Scientist: Which surface does this nanobody cover on its target, a copper chaperone from Actinomycetes?

Colleague: An acidic stretch of helix and the loops beside it. Every structure and binding effect we discuss is a computational prediction, not a measurement.

Scientist: The target sequence is: MSGCCSTNNAQKNNNAGAYTVVGMTCGHCVTSVTEEVGEIAGVRDVSVDLASGALTFNSDQPVSRDAVNAAVREAGYQLA

The starting nanobody is: QVQLVESGGGLVQAGGSLRLSCVVSGSYSSRYVMGWYRQAPGKQRELVAAINSRDNIHYVDSVKGRFTISKDNAKKTVYLQMNSLKPEDTADYFCNLRDVSGGYEEVWGQGTQVTVSS

Structure prediction before any mutation:
Amino acid sequence: MSGCCSTNNAQKNNNAGAYTVVGMTCGHCVTSVTEEVGEIAGVRDVSVDLASGALTFNSDQPVSRDAVNAAVREAGYQLA
Amino acid sequence: QVQLVESGGGLVQAGGSLRLSCVVSGSYSSRYVMGWYRQAPGKQRELVAAINSRDNIHYVDSVKGRFTISKDNAKKTVYLQMNSLKPEDTADYFCNLRDVSGGYEEVWGQGTQVTVSS
């Protein structure tokens, strides 16, 4: 693979996170979680799905579960 | 419409100090992260330090105790004070702003070169 924009395949980066947030019931909840997780150093591209509770992001540095948990709890929710 | 302009890079001997500045123009929200990244030749860009809108600060281990990030809200400027510089700190240093309120937006500066000679 030598091209520039090869794609969304597996090597995006190994600092990506995928978690499940419990307790969200409205769009305001999604916004709060997105903002708190987005303020973690290096974190980018935060996506939160209300229906499933899925929380995903990319990052420029390793992000511990503890850091994600702290951000989610700051927003008022919990990691599964 | 947000633009970032770095300054303060240069050549310095090991053990020396430099202060980088990043001036932000345009409007951004009250929820953000500003940070410094660096990229040495042949290496991936890495985070160095970050400060968010609530003054929470993060440093990578390789610079803890030597670098200090700060901001001046009135001047819309973020600083990186680099002390006890080492040759391995040689890199292009880039300022970054991520506005995390509403829609996620991210802006990069052009970079400023720091060269640490032994």
């Amino acid at each position: 693979m030598s091209g520039c924009c090869s794609t969304n395949n597996a090597q995006k980066n190994n600092n990506a996170g995928a978690y499940t947030v419990v307790g969200m019931t409205c769009g305001h909840c999604v916004t709060s979680v997105t903002e708190e997780v987005g303020e973690i150093a290096g974190v980018r591209d935060v996506s939160v799905d209300l229906a499933s509770g899925a929380l995903t992001f990319n990052s420029d540095q390793p992000v511990s579960r503890d850091a994600v948990n702290a951000a989610v709890r700051e927003a008022g929710y919990q990691l599964a | 419409q947000v633009q970032l302009v770095e300054s303060g890079g240069g050549l310095v001997q090991a053990g020396g100090s430099l202060r980088l500045s990043c001036v932000v123009s345009g409007s951004y929200s009250s929820r953000y992260v500003m940070g410094w990244y660096r990229q040495a030749p042949g290496k991936q860009r890495e985070l160095v330090a970050a400060i968010n809108s609530r003054d929470n600060i993060h440093y990578v281990d390789s610079v803890k105790g030597r670098f200090t990030i700060s901001k001046d809200n009135a001047k819309k400027t973020v600083y990186l004070q680099m002390n006890s510089l080492k040759p391995e700190d040689t890199a292009d240093y880039f300022c970054n702003l991520r506005d995390v309120s509403g829609g996620y937006e991210e802006v990069w500066g052009q970079g400023t070169q720091v060269t640490v000679s032994s």

Numbering runs sequentially along each chain, with no antibody scheme. The first variant changes binder R to P at position 98 and Y to F at 104, both in CDR3. What do those residues touch?

Colleague: R98 hydrogen-bonds to the backbone of target V43, while Y104 grazes target V43, R44 and D45. The pair is predicted to be strongly deleterious, and no reliable pose emerges. Proline cannot donate that bond and may distort the loop.

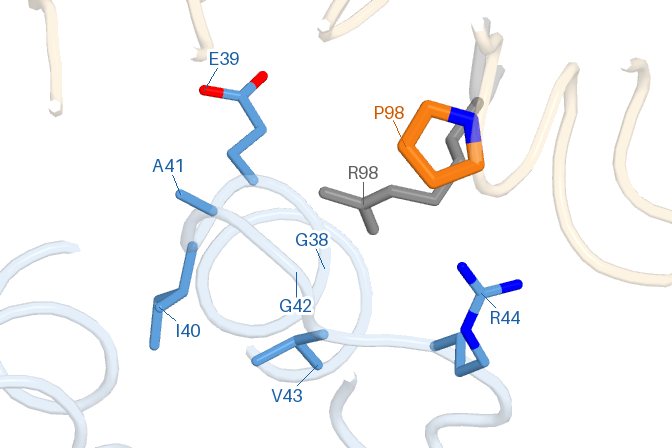
R to P at 98 near target G38 through R44, overlaid on the earlier pose, with the old side chain gray, the new orange and the target blue. In every panel, a dashed line is a polar contact in that particular model; the text follows the consensus of the predictions, so the two can differ.

Scientist: What about R to G at 31, A to E at 50 and N to Q at 52?

Colleague: R31, in CDR1, forms salt bridges with target E35, E36 and E39. In CDR2, A50 rests on target A41 and N52 brushes E39. Predicted affinity is far lower, with placement uncertain. Removing a positive charge and adding a negative one probably suits this acidic surface poorly.

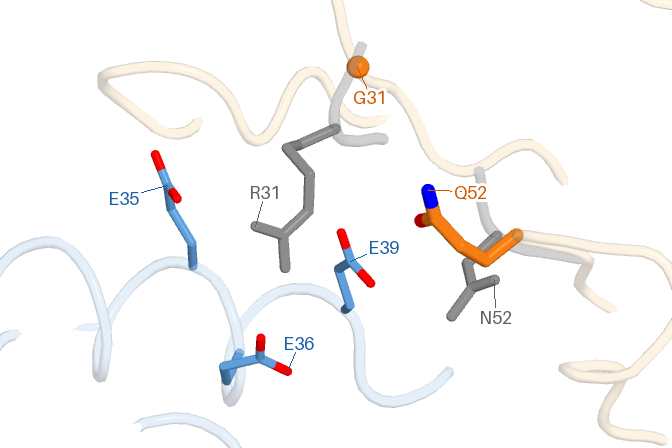
R to G at 31 and N to Q at 52 near target E35, E36 and E39, overlaid on the earlier pose.

Scientist: And V to P at 33, S to G at 53 and V to L at 100?

Colleague: V33 lies against target E39, S53 skims it, and V100 sits on G38 and E39. This is computed to be highly unfavorable. No trustworthy pose shows why, though the valines may provide a close fit.

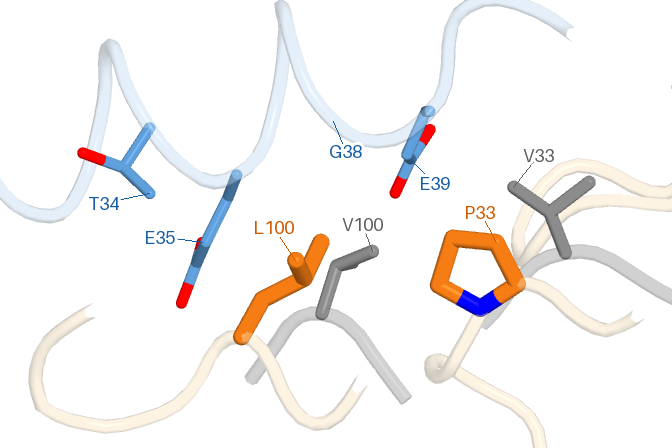
V to L at 100 and V to P at 33 near target T34, E35, G38 and E39.

Scientist: Suppose R goes to Y at both 54 and 98?

Colleague: R54 pairs with target E36, E39 and E74, and R98 holds the V43 backbone. The variant is predicted to be severely damaging and has no dependable pose. Losing two positive charges is a plausible cause.

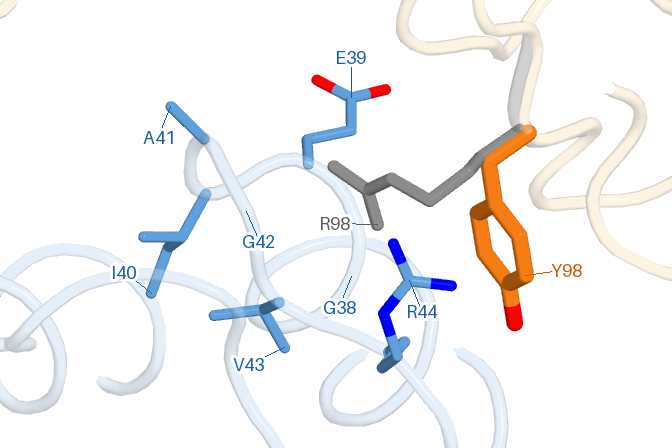
R to Y at 98 near target G38 through R44, overlaid on the earlier pose.

Scientist: How about R to K at 54, with Y to E at 104?

Colleague: R54 has those three salt bridges, and Y104 only grazes the target loop. These mutations are predicted to be beneficial, making this the template, our running best. K54 keeps target E36 and E74, while binder N52 gains a hydrogen bond to the E39 backbone. E104 bonds to the backbone of target D45, despite their like charges. The added bonds may explain the gain.

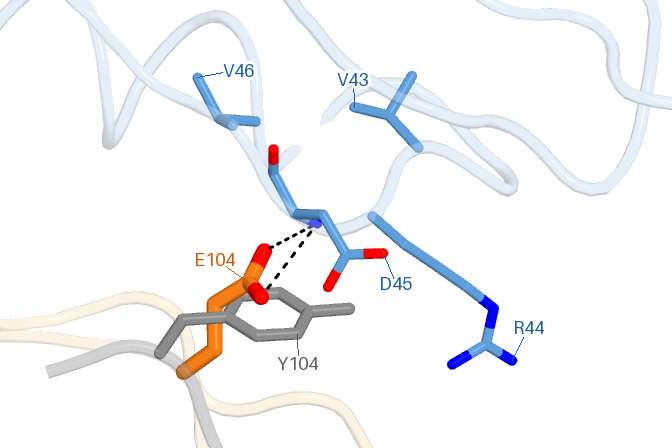
Y to E at 104 near target V43, R44, D45 and V46.

Scientist: What happens with H to Y at 58 and S to T at 101?

Colleague: H58, in CDR2, leans on target A41 and Q61, and S101 hardly reaches E35. Predicted affinity is higher, so both join the template. The contacts are unchanged and offer no explanation, though a larger ring might cover that patch better.

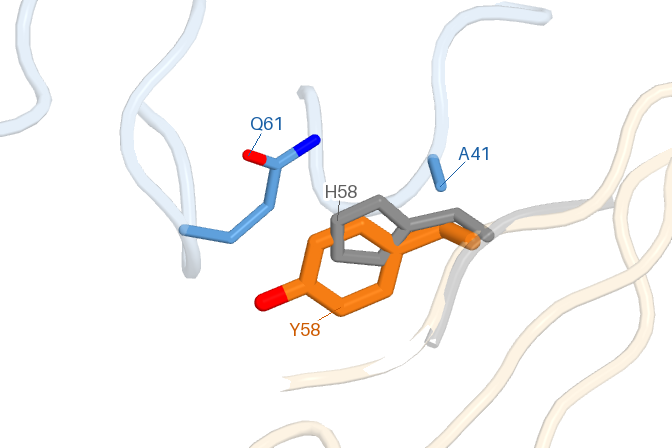
H to Y at 58 beside target A41 and Q61.

Scientist: Then R to K at 31 and E to W at 106?

Colleague: R31 bridges its three glutamates, and E106, in CDR3, pairs with target R44. The result is computed to be unfavorable. K31 keeps salt bridges only to E35 and E36, and W106 merely rests on R44. Binder R98 gains a bond to the G38 backbone, but Y37 loses one to R44. Weaker charge pairing is the likely cost.

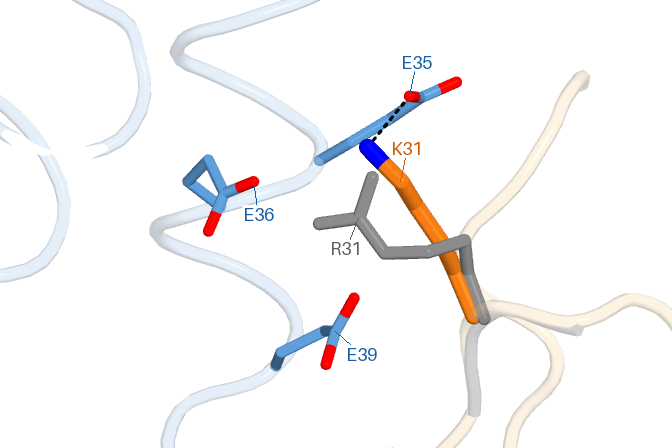
R to K at 31 facing target E35, E36 and E39.

Scientist: And Y to E at 32, with E to L at 106?

Colleague: Y32 makes a backbone hydrogen bond with target E39, and E106 pairs with R44. Here predicted affinity is much lower. E32 scarcely meets E39, L106 has no lasting contact, and binder Y37 again loses R44. Target R44 seems to need its acidic partner, and E32 may be repelled by the helix.

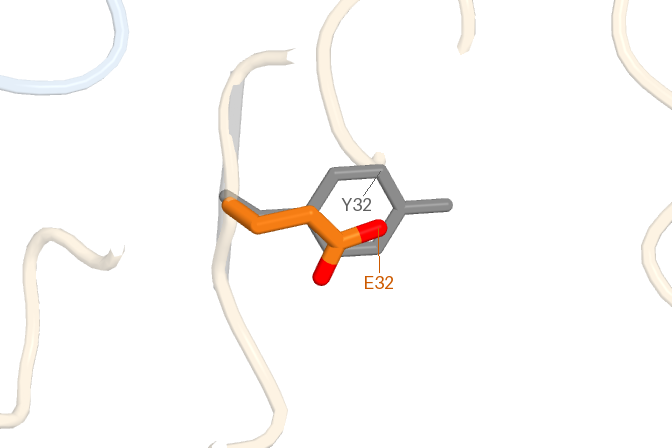
Y to E at 32, with the old binder overlaid on the new pose and no target residue near enough to draw.

Scientist: What of R to H at 31 and S to K at 53?

Colleague: R31 has its salt bridges, and S53 now hydrogen-bonds to target E39. The combination is predicted to be deleterious. H31 hydrogen-bonds to E35 and E39, while K53 makes no stable contact. Mostly uncharged histidine is probably a poor substitute for arginine.

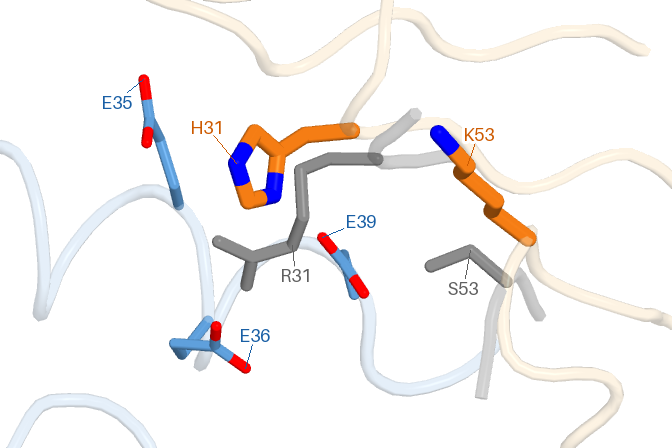
R to H at 31 and S to K at 53 near target E35, E36 and E39.

Scientist: Take Y to R at 32, G to Y at 103 and E to D at 106.

Colleague: Y32 has its backbone bond to target E39, G103 has no regular contact, and E106 pairs with R44. This is predicted to be advantageous, and all three enter the template. D106 keeps the salt bridge, while R32 and Y103 make no sustained contact. Binder S53 adds a backbone bond with E39, and R98 adds bonds to the G38 and I40 backbones. The benefit may be indirect, through better seating.

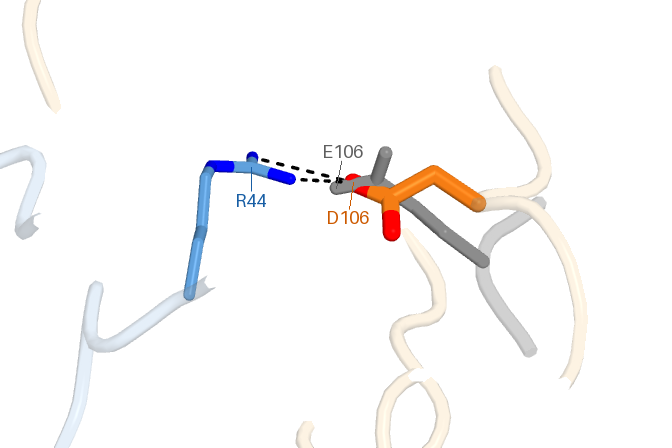
E to D at 106 beside target R44.

Scientist: How do N to Y at 52 and T to R at 101 fare?

Colleague: N52 lies on target E39 and bonds to its backbone, and T101 brushes T34 and E35. They are computed to be very unfavorable, leaving the pose unresolved. The bulkier side chains may not fit.

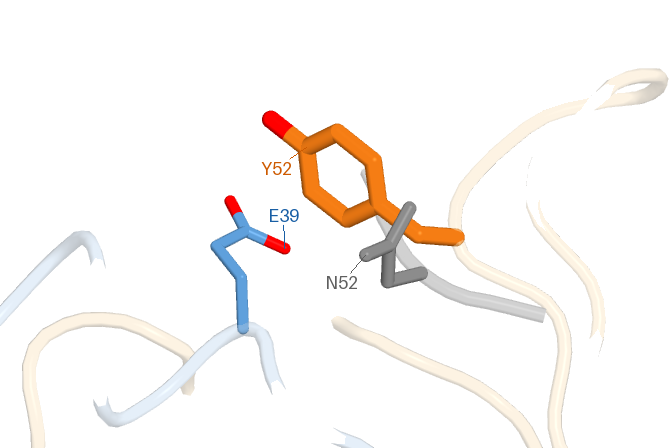
N to Y at 52 near target E39, overlaid on the earlier pose.

Scientist: And S to N at 53, Y to S at 58 and N to Y at 96?

Colleague: S53 bonds twice with target E39, Y58 covers A41 and Q61, and N96 grazes R44. Predicted affinity is far lower, with no convincing pose. Losing the ring at 58 could contribute, but no mutation is isolated.

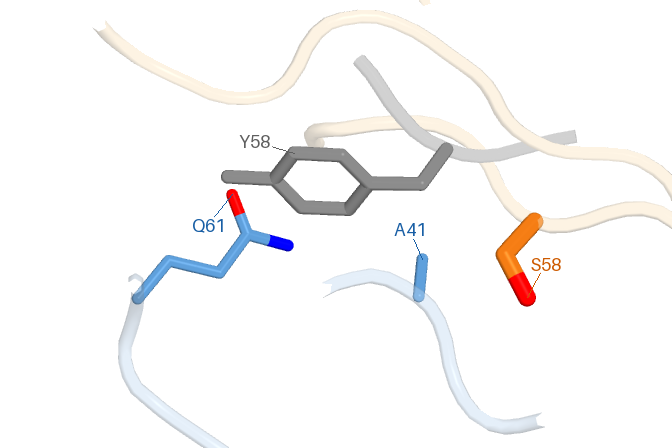
Y to S at 58 near target A41 and Q61.

Scientist: What about S to T at 53 and Y to F at 58?

Colleague: The old residues hold those same contacts. This variant is predicted to be damaging. Both replacements keep them, and T101 settles on target E35, but binder R31 loses E36 and V33 loses E39. Threonine's extra methyl may shift the fit, or tyrosine's hydroxyl may matter.

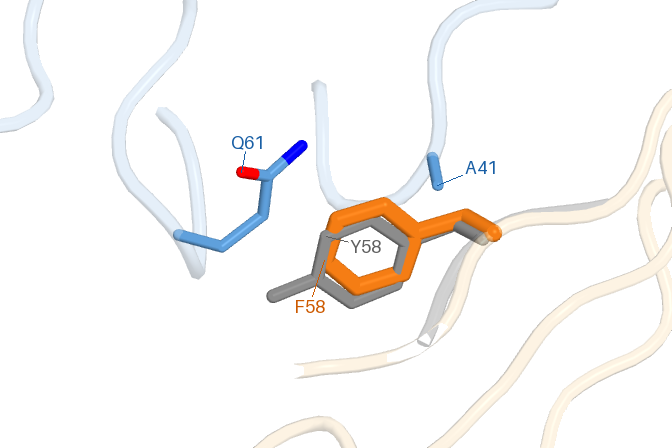
Y to F at 58 beside target A41 and Q61.

Scientist: Consider A to W at 50, Y to V at 58 and T to N at 101.

Colleague: A50 now only skims target A41, Y58 covers A41 and Q61, and T101 brushes the helix. The set is predicted to be strongly deleterious. W50 presses on E39, I40 and A41, and N101 bonds to E35. However, V58 misses Q61, binder L47 loses A41, and R98 loses I40. Tryptophan may wedge the surfaces apart.

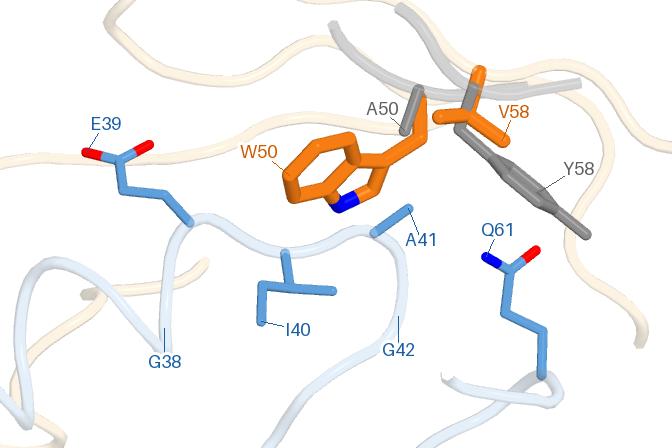
A to W at 50 and Y to V at 58 near target G38 through G42 and Q61.

Scientist: And Y to I at 28, with I to L at 57?

Colleague: Neither old residue consistently touches the target. The mutations are predicted to be neutral, and the template stays. The replacements make no lasting contact either, which probably explains it.

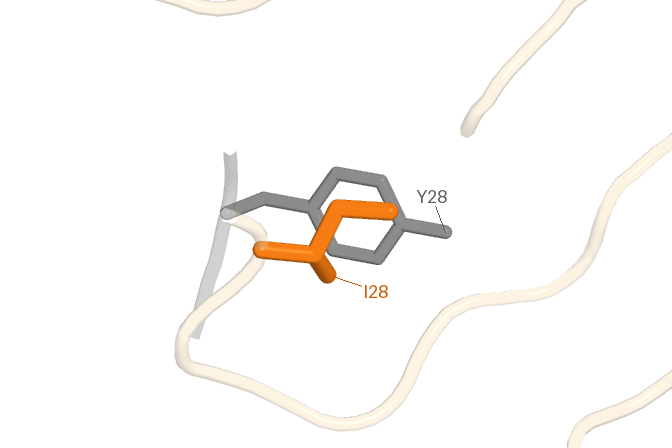
Y to I at 28, with no target residue near enough to draw.

Scientist: What about R to H at 31 with Y to M at 58?

Colleague: R31 bridges target E35, E36 and E39, and Y58 covers A41 and Q61. Predicted affinity is much lower. M58 keeps both neighbors, but H31 only grazes E35 and E39, so the lost salt bridges are the likelier cause.

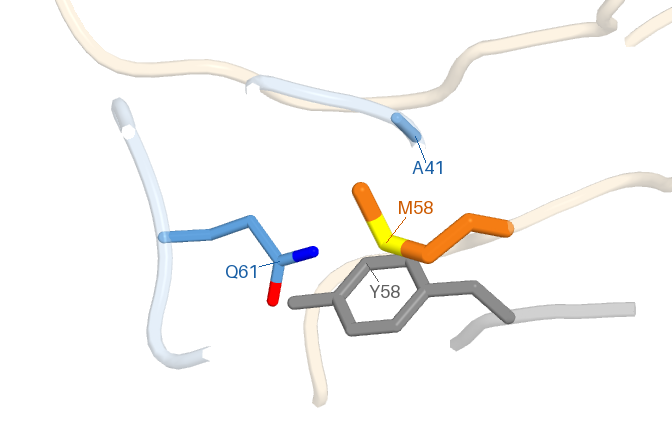
Y to M at 58 beside target A41 and Q61.

Scientist: Which design is best overall?

Colleague: The template carrying R32, K54, Y58, T101, Y103, E104 and D106. Its predicted affinity is far higher than the starting design's, with moderate confidence in the interface.

Its sequence is: QVQLVESGGGLVQAGGSLRLSCVVSGSYSSRRVMGWYRQAPGKQRELVAAINSKDNIYYVDSVKGRFTISKDNAKKTVYLQMNSLKPEDTADYFCNLRDVTGYEEDVWGQGTQVTVSS

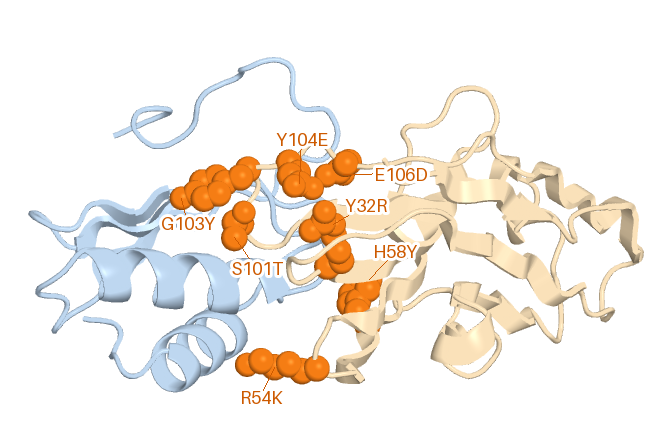
The final complex, with the target pale blue, the binder pale orange and the changed side chains as orange spheres.

Scientist: So what does this target want from a binder?

Colleague: Most mutations come in groups, so individual roles are inferred. The predictions favor arginine at binder 31 and a positive residue at 54 facing the target's glutamates, an acid at 106 for target R44, and R98 bonding to the target backbone. They favor small polar N52 and S53 at target E39, valines at 33 and 100 against the helix, and tyrosine at 58 over A41 and Q61, beside framework L47 and Y37, which bonds to R44 and D60. They argue against removing those charges, putting proline at 33 or 98, or adding bulk at 50, 52 or 53.